# Shaping a nanobody against a D-alanyl carrier protein

The target is the D-alanyl carrier protein of Streptococcus pneumoniae: MDIKSEVIEIIDELFMEDVSDMMDEDLFDAGVLDSMGTVELIVEIENRFDIRVPVTEFGRDDWNTANKIIAGIVELQNA

The starting binder is a nanobody: QVQLVESGGGLVQAGGSLRLSCAASGSTSSVKADGWYRQAPGKERELVAAIIRKYGTKYYADSVKGRFTISRDNAKNTVYLQMNSLKPEDTAVYYCAAYGGRRTDHYWGQGTQVTVSS

Here is the predicted structure of the unmutated complex.
């Protein structure tokens, strides 16, 4: 399963939201994500992709859309 | 429906310690994370600590890292916040929260006041 499909699945599993038609929408403004949900999402991503997400390097604006999350995962996998 | 009741707040001198408790009742099987938030006067409510139930991973805000410890007793359905080396800037109303379900479903307690005097 590719990273895009996995991210869409994670968001659906954690928040019961299908973001496949809102990949560039700010997830905080859409009510999909908040502070607790961000922690939950980061932890799930770390475990699914076997990466370490340094929260201080990726602020809200860096991770506030599904496409940004995908890009962040790709960057961390290649680091 | 989940109901949360905080306890353990109070007045303490700087450098002191407090232990907050959050007893949960009702159906908690859908809860995915437990947390403590705080809100100081004139400030927005901020996440202080969390436990992600699936992995047992703990999160702490930078301002409390090394001083606060979150833990959970599954048998008692209770979440704790051990607060050590307290500072006046830790003064706030502390809320426990249970997170789960659709979008941003949260259950909140009523809050417990923590006041740290200099």

The site is mostly helical. Its hydrophobic residues include Leu14, Phe15, Met36, Val39 and Val43, with acidic Asp34, Glu40 and Glu44 among them. The nanobody reaches it with all three CDR loops and part of its framework.

Every structure here is modelled, and every verdict on binding is a prediction rather than a measurement. Numbering is sequential along each chain, not by an antibody scheme. Each mutant is built from and compared with the reference, the best design so far. Replaced residues are always the binder's, and the residues they touch are the target's.

## Aromatic contacts in CDR3 and CDR2

Problem: Tyr99 in CDR3 lies against Phe15, Met36, Gly37 and Glu40. What follows from changing Tyr99 to Phe?

Solution: Predicted affinity is lower. The binder adopts another pose, with Phe99 on Val39. Only a hydroxyl is removed, so that group may help seat the ring.

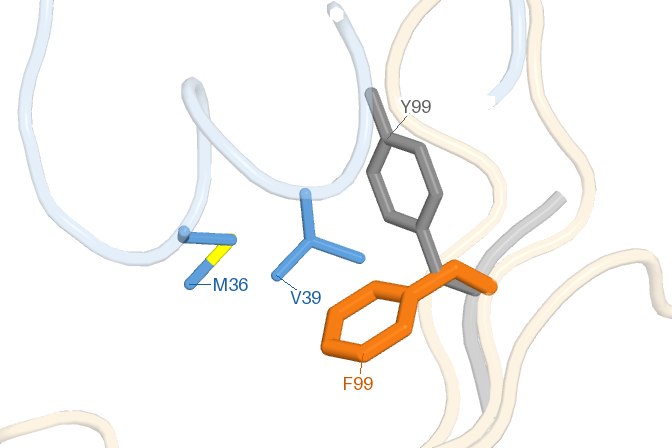
Tyr99 to Phe near target Met36 and Val39, with the old binder overlaid on the new pose (old side chain gray, new orange, target blue). Each close-up shows one of several predicted models, with close polar atoms joined by dashes; the text follows the consensus of the predictions, so the two can differ.

Problem: Tyr55 in CDR2 covers Val43, Glu44 and Asn47 and hydrogen-bonds to Glu44. How does Tyr55 to Ser fare?

Solution: The mutant has lower predicted affinity. It docks differently, with Ser55 hydrogen-bonding to Glu46 and Arg52. Serine keeps a hydroxyl but probably cannot cover the original patch.

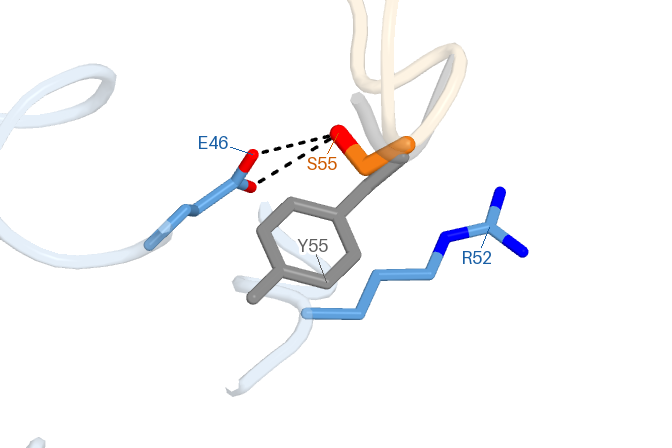
Tyr55 to Ser near target Glu46 and Arg52, with the old binder overlaid on the new pose.

Problem: With that same patch under the ring, what about Tyr55 to Thr?

Solution: Predicted affinity is again lower. No reliable pose emerges, so the contacts are uncertain, but threonine also lacks tyrosine's reach and broad face.

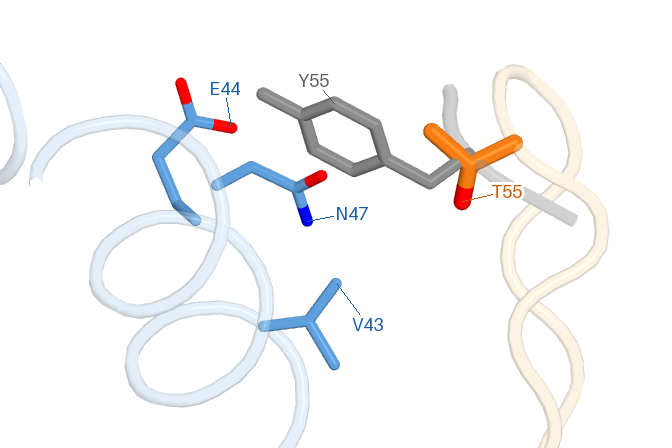
Tyr55 to Thr, overlaid on the earlier pose, near target Val43, Glu44 and Asn47.

## Along CDR3

Problem: His106 only grazes the target's Asp34 and Met36. What does His106 to Tyr do?

Solution: Predicted affinity is higher, and this mutant becomes the reference. Tyr106 rests against the target's Asp34 and hydrogen-bonds to it. The longer side chain probably brings a donor within reach of the carboxylate.

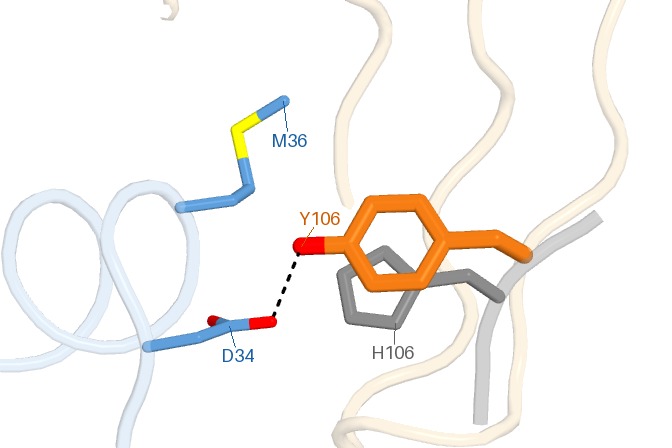
His106 to Tyr near target Asp34 and Met36.

Problem: Starting from that bond to the target's Asp34, what happens with Tyr106 to Trp?

Solution: Predicted affinity falls. The pose shifts, and Trp106 lies on Met36 without the bond. The bulkier indole seems unable to place its donor where the hydroxyl sits.

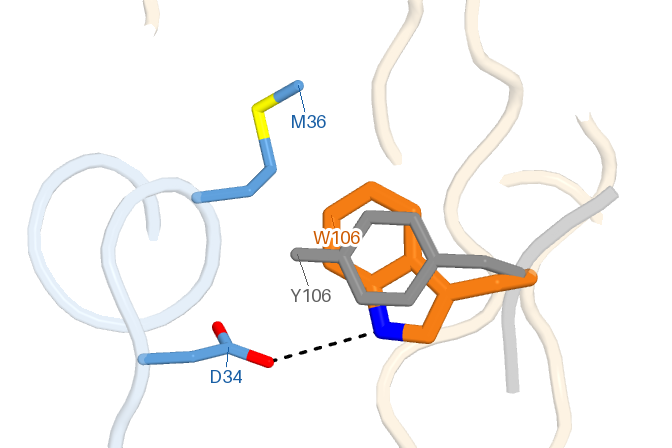
Tyr106 to Trp near target Asp34 and Met36.

Problem: In the reference, Thr104 has no consistent contact with the target. Does Thr104 to Ser matter?

Solution: It gives higher predicted affinity and joins Tyr106 in the reference. Ser104 has no consistent partner either, so the contacts do not explain the gain.

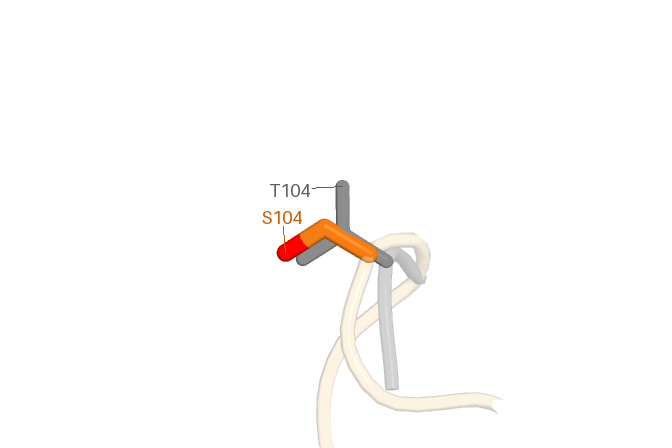
Thr104 to Ser, with no target residue close enough to draw.

Problem: Arg102 leans on Met16 and forms a salt bridge with Glu17. What comes of Arg102 to Tyr?

Solution: The result is lower predicted affinity. Tyr102 touches Phe15, Glu17 and Gly31 but cannot form a salt bridge. Binder Lys32 also loses its bond to Glu13, and binder Arg103 leaves Gly31. This acidic edge may suit a flexible cation better.

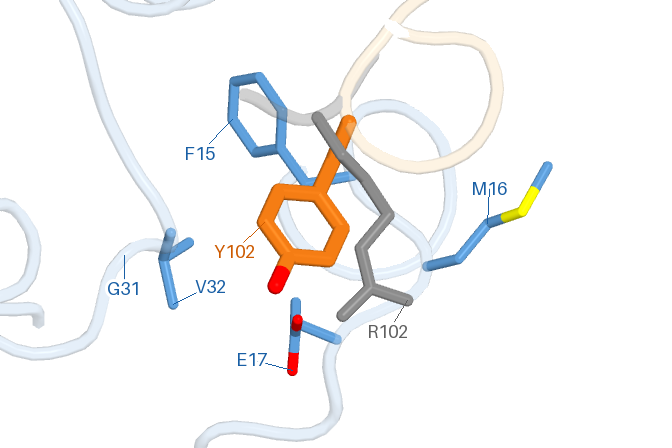
Arg102 to Tyr near target Phe15, Met16, Glu17, Gly31 and Val32.

Problem: Asp105 just brushes Met16. How does Asp105 to Tyr compare?

Solution: Predicted affinity drops, and the ring finds no lasting partner. Binder Arg103 trades its Gly31 contact for a salt bridge with Glu17, while binder Ser104 hydrogen-bonds to the target's Asp34. These mixed changes offer no clear explanation.

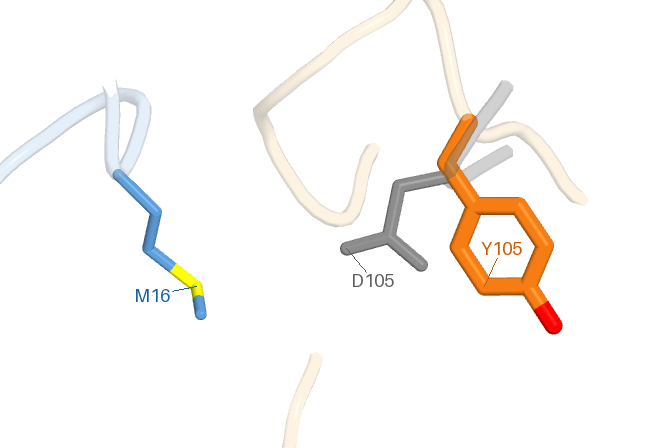
Asp105 to Tyr near target Met16.

## In and beside CDR1

Problem: Lys32 hydrogen-bonds to the backbone of Glu13 and lies against Glu40. What is the effect of Lys32 to Thr?

Solution: Predicted affinity is essentially unchanged, so Lys32 stays. Thr32 hydrogen-bonds to Glu40 instead, binder Tyr99 gains contact with Glu40, and binder Arg103 leaves Gly31. The exchanges appear to balance.

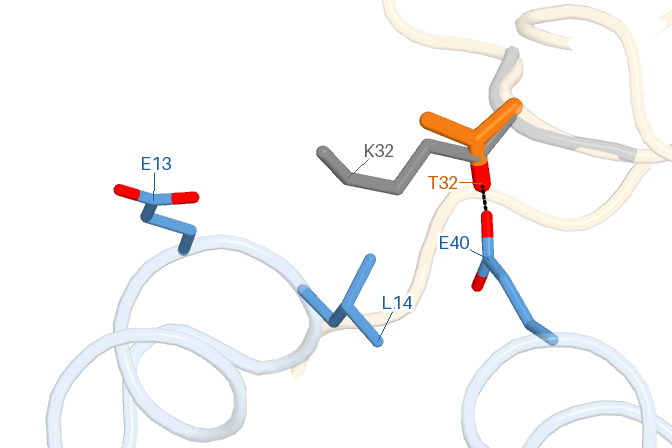
Lys32 to Thr near target Glu13, Leu14 and Glu40.

Problem: The binder's own Asp34 makes only glancing contact with Met36. What about Asp34 to Met?

Solution: This mutant's predicted affinity is lower. Methionine gets no better hold on the target's Met36, and the binder's framework Tyr37 loses contact with it. The longer side chain may disturb its neighbours.

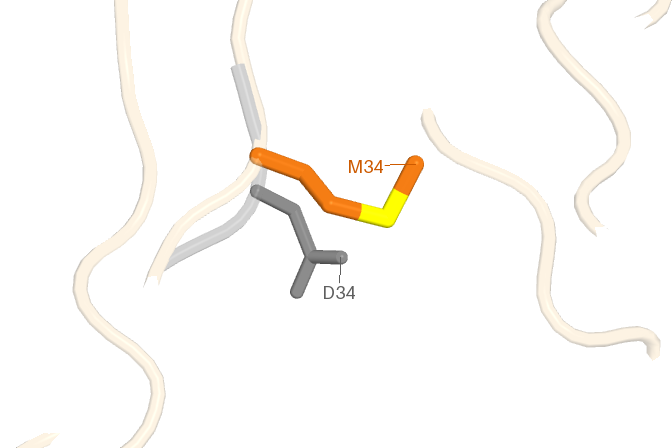
Binder Asp34 to Met, with no target residue close enough to draw.

## Around the target's Met36 and Val43

Problem: Tyr106 now touches Met36 as well as bonding to the target's Asp34. With Ser104 present, how does Tyr106 to Trp fare?

Solution: Predicted affinity is far lower. In a different pose, Trp106 lies on Met36, Val39 and Glu40 and hydrogen-bonds to Glu40. Both tryptophan mutants abandon the target's Asp34, suggesting that this bond helps position the binder.

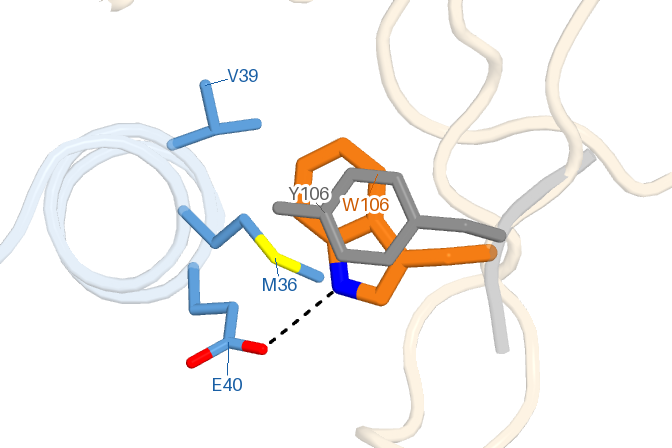
Tyr106 to Trp near target Met36, Val39 and Glu40, with the old binder overlaid on the new pose.

Problem: Thr57 in CDR2 sits against Val43. What does Thr57 to Ile bring?

Solution: It brings lower predicted affinity. Ile57 still touches Val43 and gains no other partner, so the contacts leave the decline unexplained.

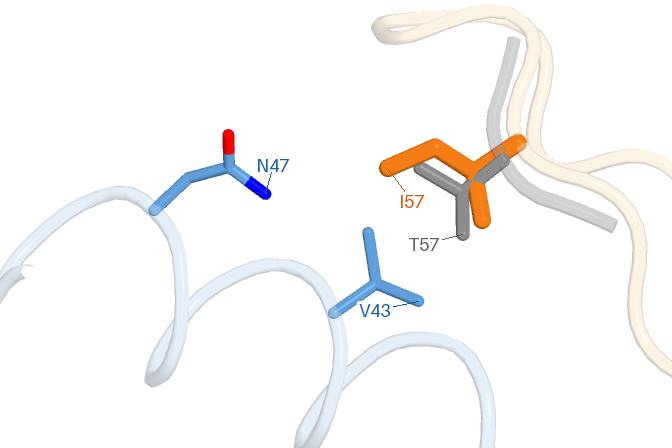
Thr57 to Ile near target Val43 and Asn47.

## Around the target's Leu14 and Glu40

Problem: Lys32 still meets Glu40 and the Glu13 backbone. What happens with Lys32 to His?

Solution: Predicted affinity rises, and His32 enters the reference. It gives up Glu13, rests on Leu14 and Glu40, and hydrogen-bonds to Glu40. Threonine makes that bond too, without a gain, so the ring's packing probably makes the difference.

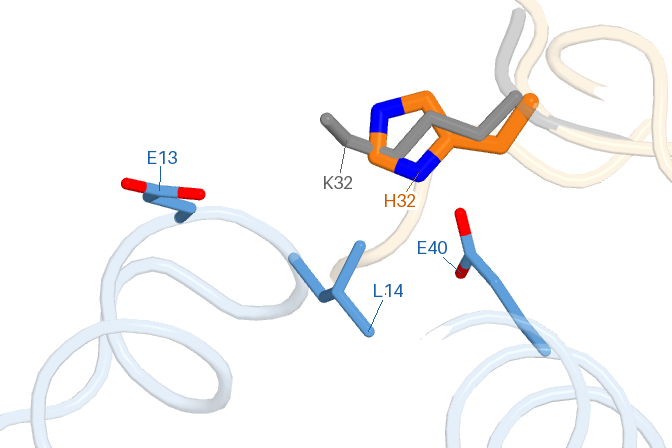
Lys32 to His near target Glu13, Leu14 and Glu40.

Problem: Tyr99 now rests on Met36 and Gly37. What results from Tyr99 to Ile?

Solution: Predicted affinity is much lower. The binder docks differently, with Ile99 on Val39. A branched, nonpolar side chain seems a poor substitute for a flat ring with a polar tip.

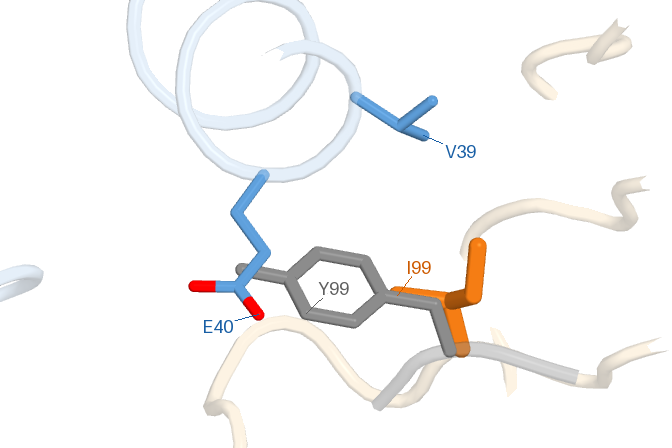
Tyr99 to Ile near target Val39 and Glu40, with the old binder overlaid on the new pose.

Problem: Gly101 in CDR3 skims Leu14, Phe15 and Glu40. How does Gly101 to Arg compare?

Solution: Predicted affinity is lower despite new contacts. Arg101 hydrogen-bonds to the backbones of Asp12 and Glu13 and touches Met16. Binder Ala33 gains Glu40, and binder Tyr99 bonds to the target's Asp34. However, binder His32 loses Glu40 and binder Ala50 leaves Met36, so making room for arginine probably costs more than it returns.

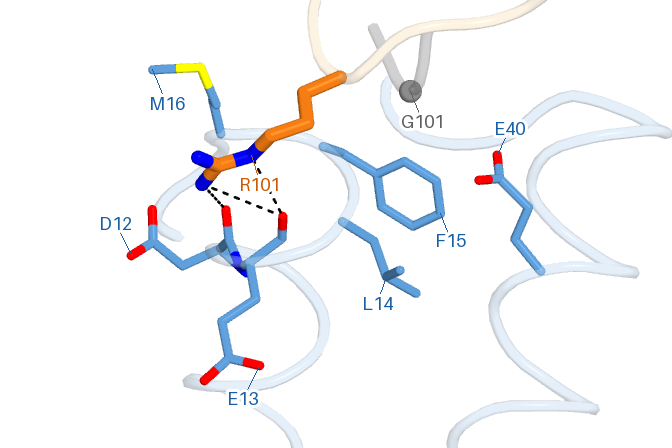
Gly101 to Arg near target Asp12, Glu13, Leu14, Phe15, Met16 and Glu40.

Problem: With His32, Ser104 and Tyr106 in place, and Tyr99 on Met36 and Gly37, what does Tyr99 to Phe do?

Solution: Predicted affinity falls sharply. Phe99 touches Phe15, Met36 and Glu40, while binder Ala33 takes over from His32 in packing against Glu40. Every replacement tried at 99 lacks the hydroxyl, which suggests it matters, though the reference shows no bond from it to the target.

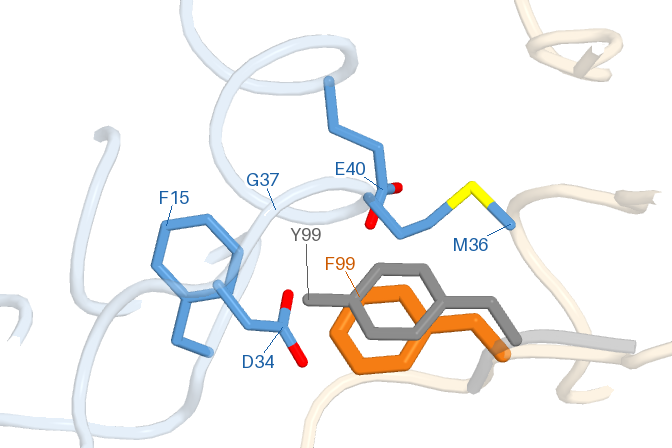
Tyr99 to Phe near target Phe15, Asp34, Met36, Gly37 and Glu40.

## CDR2 and the target's Glu44

Problem: Tyr55 still spans Val43, Glu44 and Asn47, bonding to Glu44. What about Tyr55 to Arg?

Solution: Predicted affinity ends up lower. Arg55 keeps Val43 and Asn47 and forms a salt bridge with Glu44, but lies near the target's like-charged Arg48, and binder Ile52 loses Val43. Repulsion may contribute, and like serine and threonine, arginine lacks the aromatic ring.

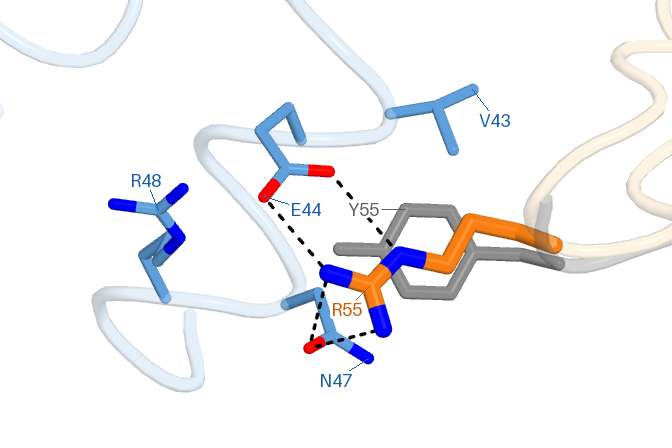
Tyr55 to Arg near target Val43, Glu44, Asn47 and Arg48.

## What the target wants

The best design combines Lys32 to His, Thr104 to Ser and His106 to Tyr. Its modelled interface is confident, and its predicted affinity is far higher than that of the starting nanobody.

Its sequence is: QVQLVESGGGLVQAGGSLRLSCAASGSTSSVHADGWYRQAPGKERELVAAIIRKYGTKYYADSVKGRFTISRDNAKNTVYLQMNSLKPEDTAVYYCAAYGGRRSDYYWGQGTQVTVSS

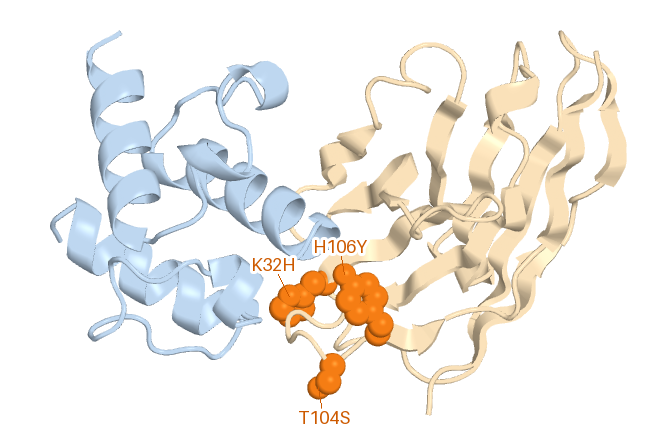
The final complex, with the target pale blue, the binder pale orange and the changed side chains as orange spheres.

The predictions favor a binder that surrounds the target's Met36, here with Ala33, Tyr37, Leu47, Ala50, Tyr99 and Tyr106. Binder Ile52, Thr57 and Tyr59 cover the target's Val39 and Val43, and binder Lys54 pairs with its Glu44.

At the acidic residues, they favor rings that both pack and hydrogen-bond: binder His32 at Glu40, Tyr55 at Glu44 and Tyr106 at the target's Asp34. Within CDR3 they also prefer tyrosine at 99, glycine at 101, arginine at 102 and, for reasons unseen, serine at 104.

They disfavor removing the hydroxyl at binder position 99, shrinking or charging 55, and placing tryptophan at 106. The larger replacements tried at 34, 57, 101 and 105 also lower predicted affinity, so added bulk is best avoided when it finds no new partner or displaces existing contacts.